Student: A tryptophan sits in a loop at this site on a bacterial pyridoxamine 5'-phosphate oxidase N-terminal domain-containing protein. That protein is our target: MTLDPQVDHRLRTEQNLWLATVRPNGTPHLVAIWFVWVAEKIYLCTGGDSVKVRNLTQNPQVSLALEDGTRPIVIEGLARPIDHPPAAVVDEFQRKYAWNIAGDDTYTQVIEIEPKRIRA

The starting design is a 75-residue minibinder: SYEDEVDELIKQVDALRKRLGKRGSKQTRENIKALKKMLKKVKAALKAAETEEDKQELVEQKNFLRKKLLKLQKQ

Here is the predicted structure of the unmutated complex.
């Protein structure tokens, strides 16, 4: 996938992302969440028992959007839980949010999202 | 109420922003701004939440943001 440098820049710098997941009954779930962009993948760190994690475990198809609807970036991708985030992911959460995800006892589930389509 | 708790956190973020003014690093100022924006989104979502499960997930997010604020206040 060839990425527009402006899109890459916004994913590295913008703070908040809307995450859409699908509930077991087919209805949408939408939450705002912090994220990092590393090696052309999106990473989240959240509660392992959360609605979003249960949804994406059952149906890995997710949609993501940056906040500015007048300059939309929408990402469709596949999400999966991972146990051992790469060090670069831990470092990027620390840089972007001052958040050491490796030491967090509450938000213990890292989600890796592989983009399949990016619309800008 | 949970919405009132979020409003109190927003007041504390505003107070921290005023206390730091221009002296905070660029990254710290950006983190404070991001924290306020996320707190506002959590408040709006709490108002709209239809199930107790969704509401409790938002409460956990509120508590996480409170911890982030506390860390920023201590530096």
């Amino acid at each position: 996938m060839t990425l527009d440098p402006q899109v890459d820049h916004r994913l590295r710098t913008e703070q908040n992302l809307w995450l859409a997941t699908v509930r077991p009954n087919g209805t949408p779930h939408l939450v705002a969440i912090w994220f990092v962009w590393v090696a052309e993948k999106i990473y989240l760190c959240t509660g392992g028992d959360s609605v979003k994690v249960r949804n994406l475990t059952q149906n890995p198809q997710v949609s993501l959007a940056l906040e500015d609807g007048t300059r939309p970036i929408v990402i469709e991708g596949l999400a999966r839980p991972i146990d051992h985030p790469p060090a670069a992911v831990v470092d990027e959460f620390q840089r972007k949010y001052a958040w050491n995800i490796a030491g967090d006892d509450t938000y213990t589930q890292v989600i890796e999202i592989e983009p399949k389509r990016i619309r800008a | 109420s949970y919405e009132d708790e979020v409003d109190e956190l927003i007041k504390q973020v505003d107070a921290l922003r005023k206390r730091l003014g221009k002296r905070g690093s660029k990254q710290t100022r950006e983190n404070i701004k991001a924290l306020k924006k996320m707190l506002k989104k959590v408040k709006a979502a709490l108002k709209a939440a239809e199930t107790e499960e969704d509401k409790q997930e938002l409460v956990e997010q509120k508590n996480f943001l409170r911890k982030k604020l506390l860390k920023l206040q201590k530096q």

How do they meet?

Tutor: Binder helices 2 and 3 face the site, with Met38, Phe64, Leu65 and Lys68 around that tryptophan, target Trp34. Every structure and binding effect here is computed, not measured.

Student: Is changing binder glutamate 53 to tyrosine harmful or helpful?

Tutor: Harmful, the prediction says. Glu53, on helix 3, rests against target Val51 and forms a salt bridge with target Arg54. Tyrosine lacks the charge for that pairing, a plausible cause, though the variant cannot be placed reliably. The starting design remains our baseline, the best so far.

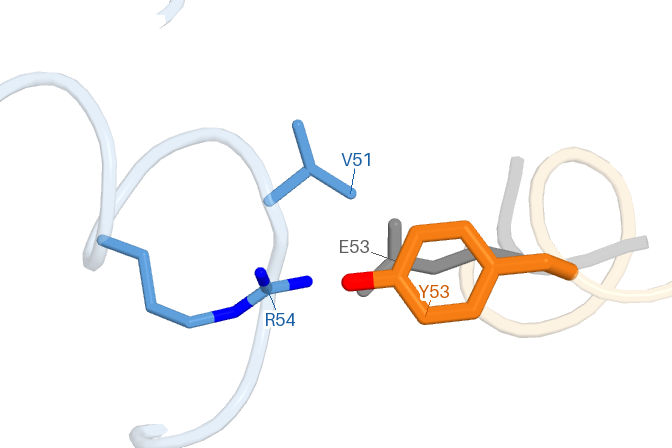
Glutamate 53 to tyrosine, overlaid on the earlier pose, with the old side chain gray, the new one orange, and target Val51 and Arg54 blue. Dashes in these pictures mark polar contacts in a single prediction; a bond that most other predictions lack is treated as absent in the text.

Student: True or false: glutamate 53 to valine, glutamate 60 to phenylalanine and lysine 67 to serine together change binding very little.

Tutor: False; predicted binding deteriorates. In the baseline, Lys67 hydrogen-bonds to target Thr106, while Glu60 only grazes target Tyr107. Serine may be too short, and valine cannot keep Glu53's salt bridge, but no dependable pose confirms either explanation.

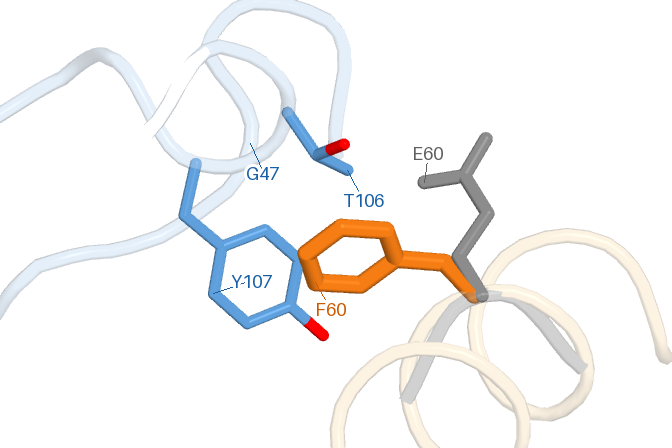
Glutamate 60 to phenylalanine, overlaid near target Thr106 and Tyr107.

Student: Suppose we introduce alanine 34 to isoleucine, glutamate 57 to arginine and phenylalanine 64 to valine. What happens?

Tutor: Binding is expected to weaken, and the placement becomes uncertain. Binder Glu57 pairs with target Lys52, which arginine could repel. Valine offers less surface than Phe64 to target Trp34, Trp99 and Tyr107, and isoleucine might crowd target Gln15.

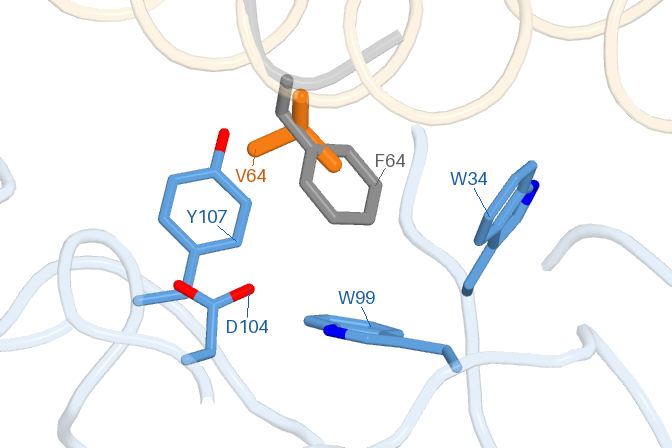
Phenylalanine 64 to valine, overlaid among target Trp34, Trp99 and Tyr107.

Student: Do lysine 37 to arginine, aspartate 54 to glycine and glutamate 57 to arginine favour or disfavour binding?

Tutor: Together they disfavour predicted binding. The original residues form salt bridges with target Glu67, Arg23 and Lys52, respectively. The new contacts are unknown, but only position 37 keeps a suitable charge, and glycine may also loosen helix 3.

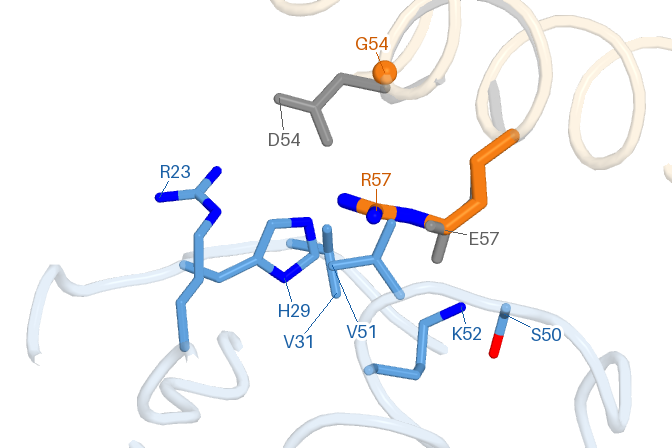
Glutamate 57 to arginine and aspartate 54 to glycine, overlaid near target Arg23 and Lys52.

Student: Is combining aspartate 54 to glutamate, glutamate 57 to aspartate and phenylalanine 64 to leucine helpful or harmful?

Tutor: Harmful in the model, with no settled arrangement. The charges are preserved, so perhaps the acids need their original lengths to meet target Arg23 and Lys52, or leucine poorly replaces an aromatic ring.

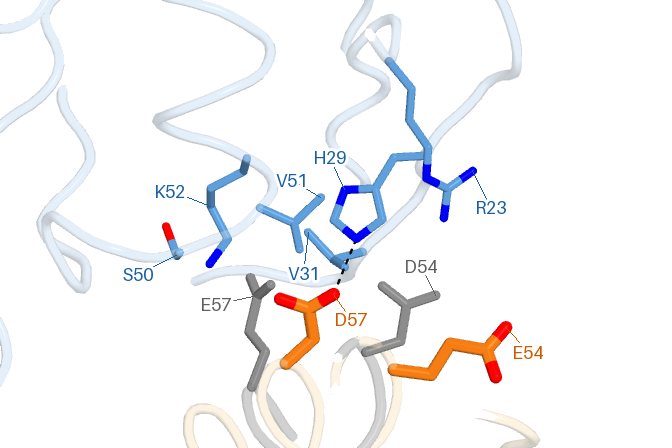
Glutamate 57 to aspartate and aspartate 54 to glutamate, near target Arg23 and Lys52.

Student: True or false: binding hardly changes with methionine 38 to arginine, lysine 41 to arginine, aspartate 54 to valine and phenylalanine 64 to alanine.

Tutor: False; computed binding worsens. Binder Met38 nestles against target Asn16, Ala32, Ile33 and Trp34, a largely nonpolar patch that may resist a charge. The binder also gives up Phe64's ring and Asp54's acid, and has no trustworthy pose.

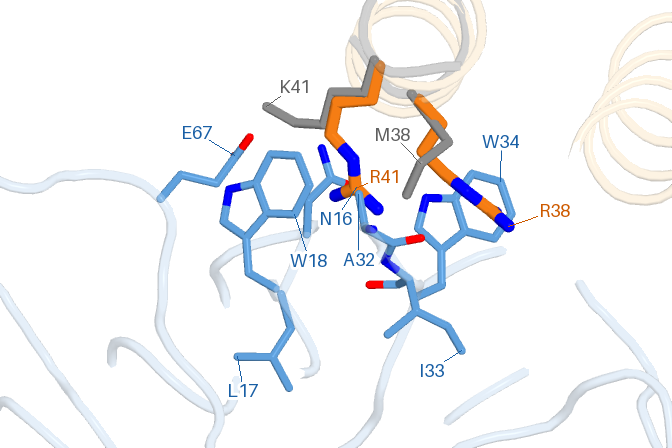
Methionine 38 and lysine 41 to arginine, overlaid near target Trp18, Trp34 and Glu67.

Student: What would glutamate 57 to tyrosine, glutamate 60 to leucine and lysine 68 to phenylalanine do?

Tutor: They are predicted to weaken binding, leaving the geometry unclear. Binder Lys68 lies against target Trp34 and hydrogen-bonds to the backbone of target Tyr97 and Ala98. Phenylalanine's side chain cannot donate those bonds, nor can tyrosine replace Glu57's charge.

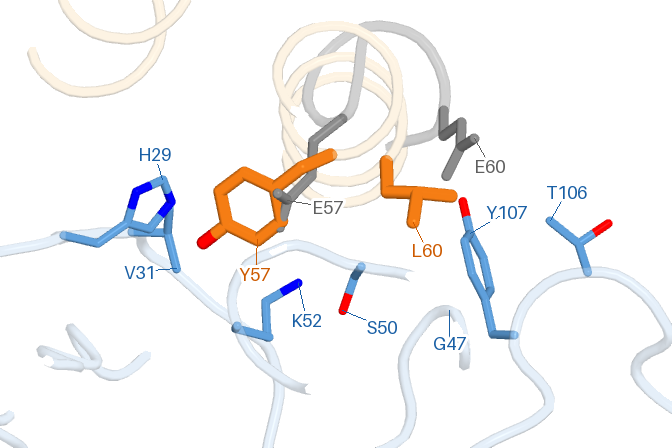
Glutamate 57 to tyrosine and glutamate 60 to leucine, near target Lys52 and Tyr107.

Student: Comment on leucine 35 to tyrosine, glutamate 57 to glutamine and lysine 67 to aspartate.

Tutor: That set disfavours modelled binding and yields no reliable placement. Glutamine keeps Glu57's size but loses the charge facing target Lys52, while aspartate may miss target Thr106. Binder Leu35 only brushes target Trp34, so its share is unclear.

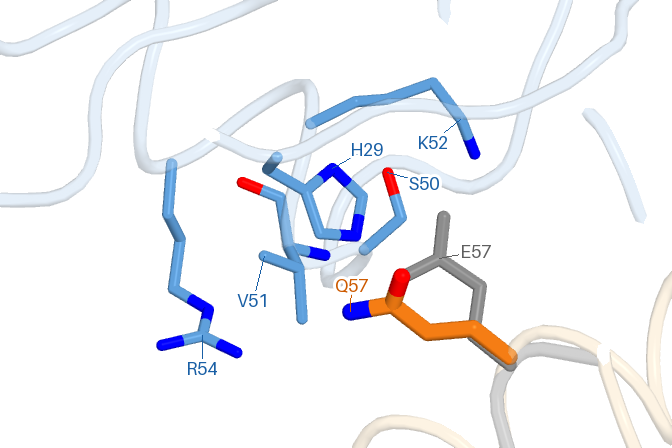
Glutamate 57 to glutamine, overlaid near target Ser50, Val51 and Lys52.

Student: Is lysine 41 to alanine harmful or helpful?

Tutor: Helpful, with a large predicted gain. Lys41, on helix 2, touches target Asn16, Trp18 and Ala32 and forms a salt bridge with target Glu67. Alanine keeps only the Trp18 contact. Elsewhere, binder Asn31 gains a hydrogen bond to target Gln15 and binder Ala34 a backbone one to target Asn16, while binder Lys68 loses its bond to target Tyr97. The smaller side chain may let the helix seat better, outweighing the salt bridge. This variant becomes the baseline.

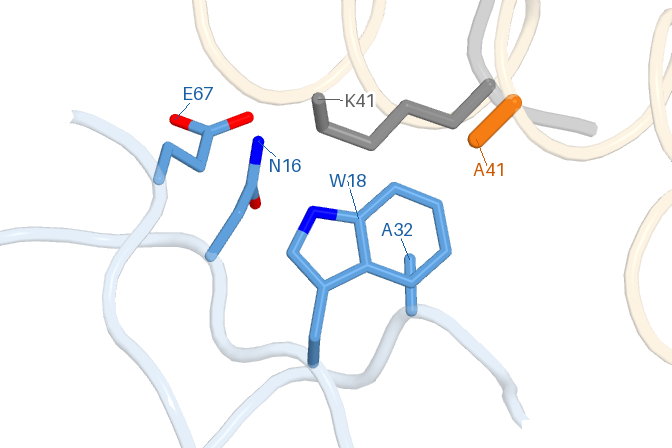
Lysine 41 to alanine, beside target Asn16, Trp18, Ala32 and Glu67.

Student: True or false: glutamate 53 to glutamine, glutamate 57 to serine, glutamate 60 to arginine and phenylalanine 64 to alanine make little difference.

Tutor: False; predicted binding falls sharply, and the pose is unresolved. Helix 3 loses the acids facing target Arg54 and Lys52, along with its aromatic ring. Any of these losses could contribute.

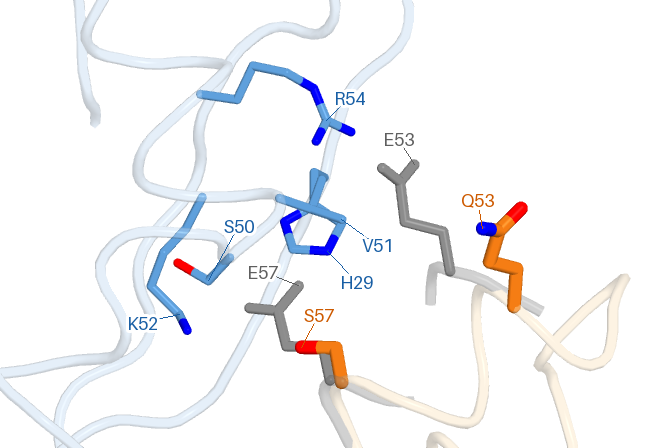
Glutamate 53 to glutamine and glutamate 57 to serine, overlaid near target Lys52 and Arg54.

Student: Suppose the only substitution is lysine 68 to glutamine.

Tutor: Binding is expected to weaken greatly, with no clear placement. Lys68 lies against target Trp34 and Trp99. A long, positive side chain suits electron-rich rings, and shorter, neutral glutamine probably cannot match it.

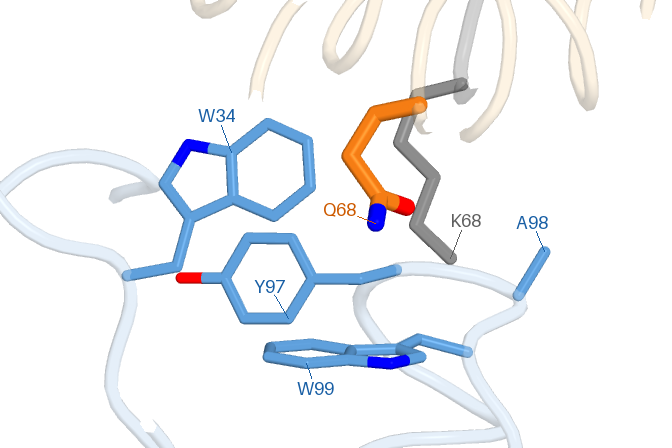
Lysine 68 to glutamine, beside target Trp34 and Trp99.

Student: Do aspartate 4 to glutamate, glutamate 8 to serine, asparagine 31 to arginine and lysine 37 to arginine favour or disfavour binding?

Tutor: They favour predicted binding, and all enter the baseline. Binder Arg31 trades asparagine's bond to target Gln15 for hydrogen bonds to the backbone of target Arg95 and Lys96, and leans on target Tyr97. Binder Arg37 keeps the salt bridge to target Glu67 and adds packing there. Binder Lys71 gains a bond to target Ala98's backbone, while binder Gln27 loses its bond to Lys96. Positions 4 and 8, on helix 1, make no lasting contact, so arginine's reach is a plausible but unisolated cause.

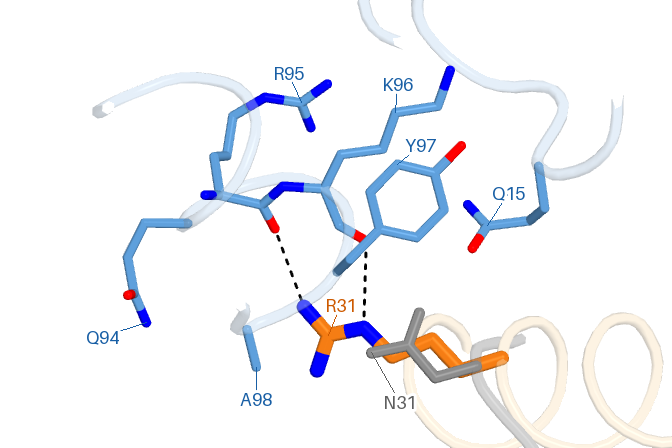
Asparagine 31 to arginine, near target Gln15, Arg95, Lys96 and Tyr97.

Student: Are arginine 31 to glutamate, glutamate 57 to aspartate, leucine 65 to valine and lysine 68 to valine helpful or harmful?

Tutor: Very harmful in the prediction, which offers no firm pose. Glutamate cannot donate Arg31's hydrogen bonds, aspartate may fall short of target Lys52, and the valines probably cover target Trp34 less well.

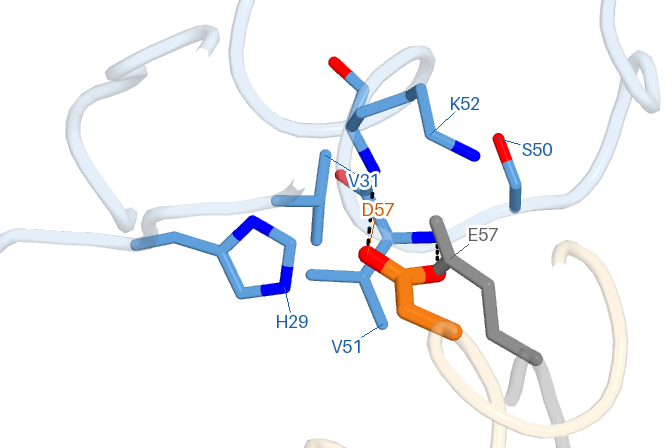
Glutamate 57 to aspartate, near target His29, Val51 and Lys52.

Student: True or false: glutamine 61 to glutamate changes binding very little.

Tutor: False; modelled binding deteriorates greatly. Gln61, on helix 3, hydrogen-bonds to the backbone of target Ala32, whereas glutamate merely skims target Ala32 and Tyr107. Replacing the amide donor may leave a charge without a partner in this setting.

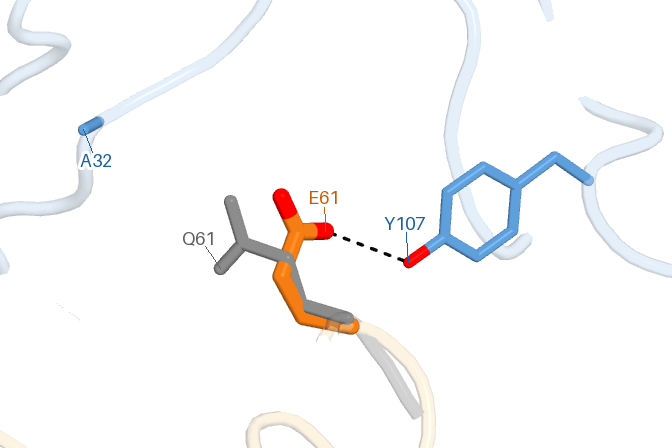
Glutamine 61 to glutamate, beside target Ala32 and Tyr107.

Student: What would happen with leucine 65 to arginine?

Tutor: Predicted binding becomes much weaker. Binder Leu65 presses against target Trp34, and a longer, charged group probably disrupts that nonpolar fit, although the variant's contacts cannot be assigned.

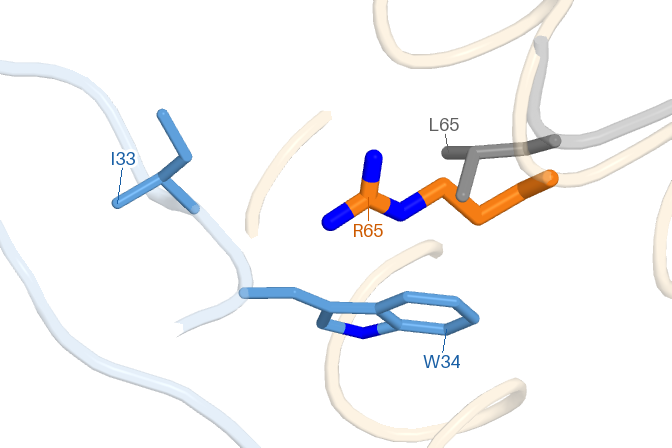
Leucine 65 to arginine, beside target Ile33 and Trp34.

Student: Does glutamine 27 to asparagine favour or disfavour binding?

Tutor: It strongly disfavours computed binding. Gln27, on helix 2, hydrogen-bonds to target Arg95's backbone. Asparagine has the same amide but is a carbon shorter, and scarcely reaches that residue, suggesting that length matters. Binder Arg31 also loses its bond to target Lys96.

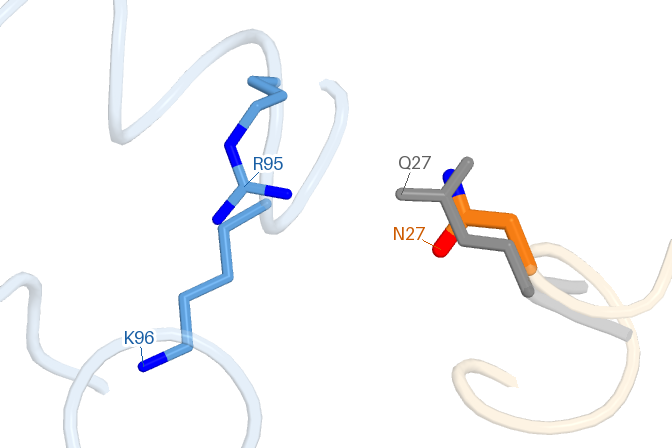
Glutamine 27 to asparagine, near target Arg95 and Lys96.

Student: Is combining alanine 34 to glycine, aspartate 54 to glutamate and leucine 65 to arginine harmful or helpful?

Tutor: Very harmful, as modelled, with the placement in doubt. Arg65 already does badly alone and may be explanation enough. Glycine also removes the methyl group near target Gln15, and glutamate lengthens the acid facing target Arg23, but their effects cannot be separated.

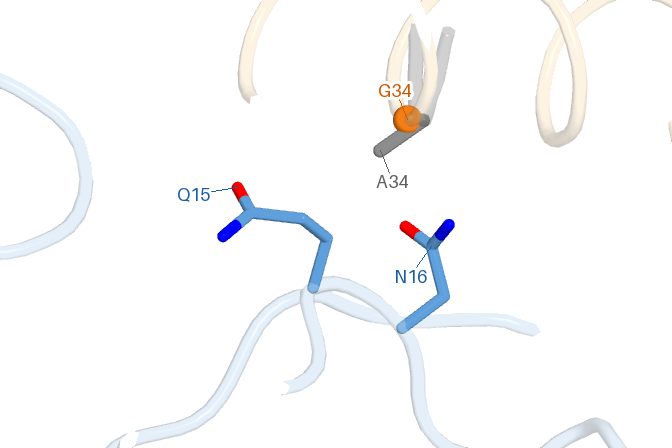
Alanine 34 to glycine, beside target Gln15 and Asn16.

Student: True or false: leucine 39 to phenylalanine, leucine 58 to alanine and glutamine 61 to glutamate leave binding much the same.

Tutor: False; predicted binding improves greatly, making this the baseline. In place of glutamine's bond to target Ala32, Glu61 hydrogen-bonds to target Tyr107 through both backbone and side chain. Binder Glu57 gains bonds to target His29 and the backbone of target Lys52, and packs against that lysine, while binder Glu53 loses its salt bridge to target Arg54.

Glu61 alone does badly on the same baseline, so the difference lies with position 39, position 58 or both. Neither steadily touches the target before or after, so contacts don't explain how; perhaps they shift the helices.

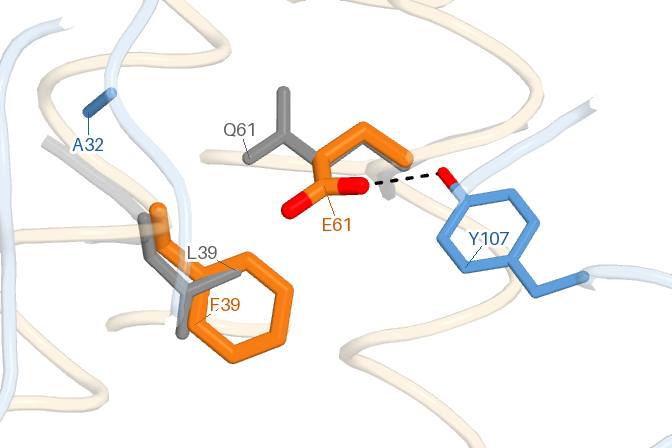
Glutamine 61 to glutamate and leucine 39 to phenylalanine, with target Ala32 and Tyr107.

Student: Which design is best overall?

Tutor: That variant, predicted to bind far better than the start, with a confidently modelled interface: SYEEEVDSLIKQVDALRKRLGKRGSKQTRERIKALKRMFKAVKAALKAAETEEDKQEAVEEKNFLRKKLLKLQKQ

It carries Glu4, Ser8, Arg31, Arg37, Phe39, Ala41, Ala58 and Glu61.

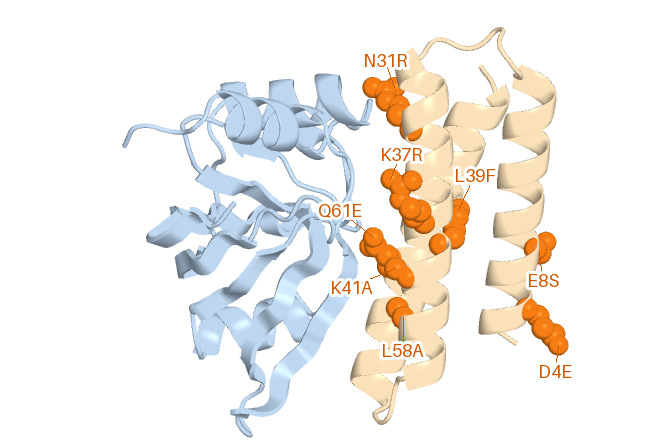
The final complex, with the target pale blue, the binder pale orange and side chains that differ from the start as orange spheres.

Student: So what does this target want from a binder?

Tutor: The predictions favour surrounding target Trp34 with nonpolar Met38 and Leu65, aromatic Phe64 and long, positive Lys68, although only positions 65 and 68 are tested singly. They favour small Ala41 against target Trp18, and binder Arg37, Asp54 and Glu57 opposite the complementary charges of target Glu67, Arg23 and Lys52. Long hydrogen-bond donors at binder positions 27 and 31 fare well along the way, though neither is among the final design's main contacts. Binder Glu61 is favoured only in company with Phe39 and Ala58.

They argue against shortening Gln27, putting arginine at 65 or glutamine at 68 and, more tentatively, replacing Glu57 or Phe64.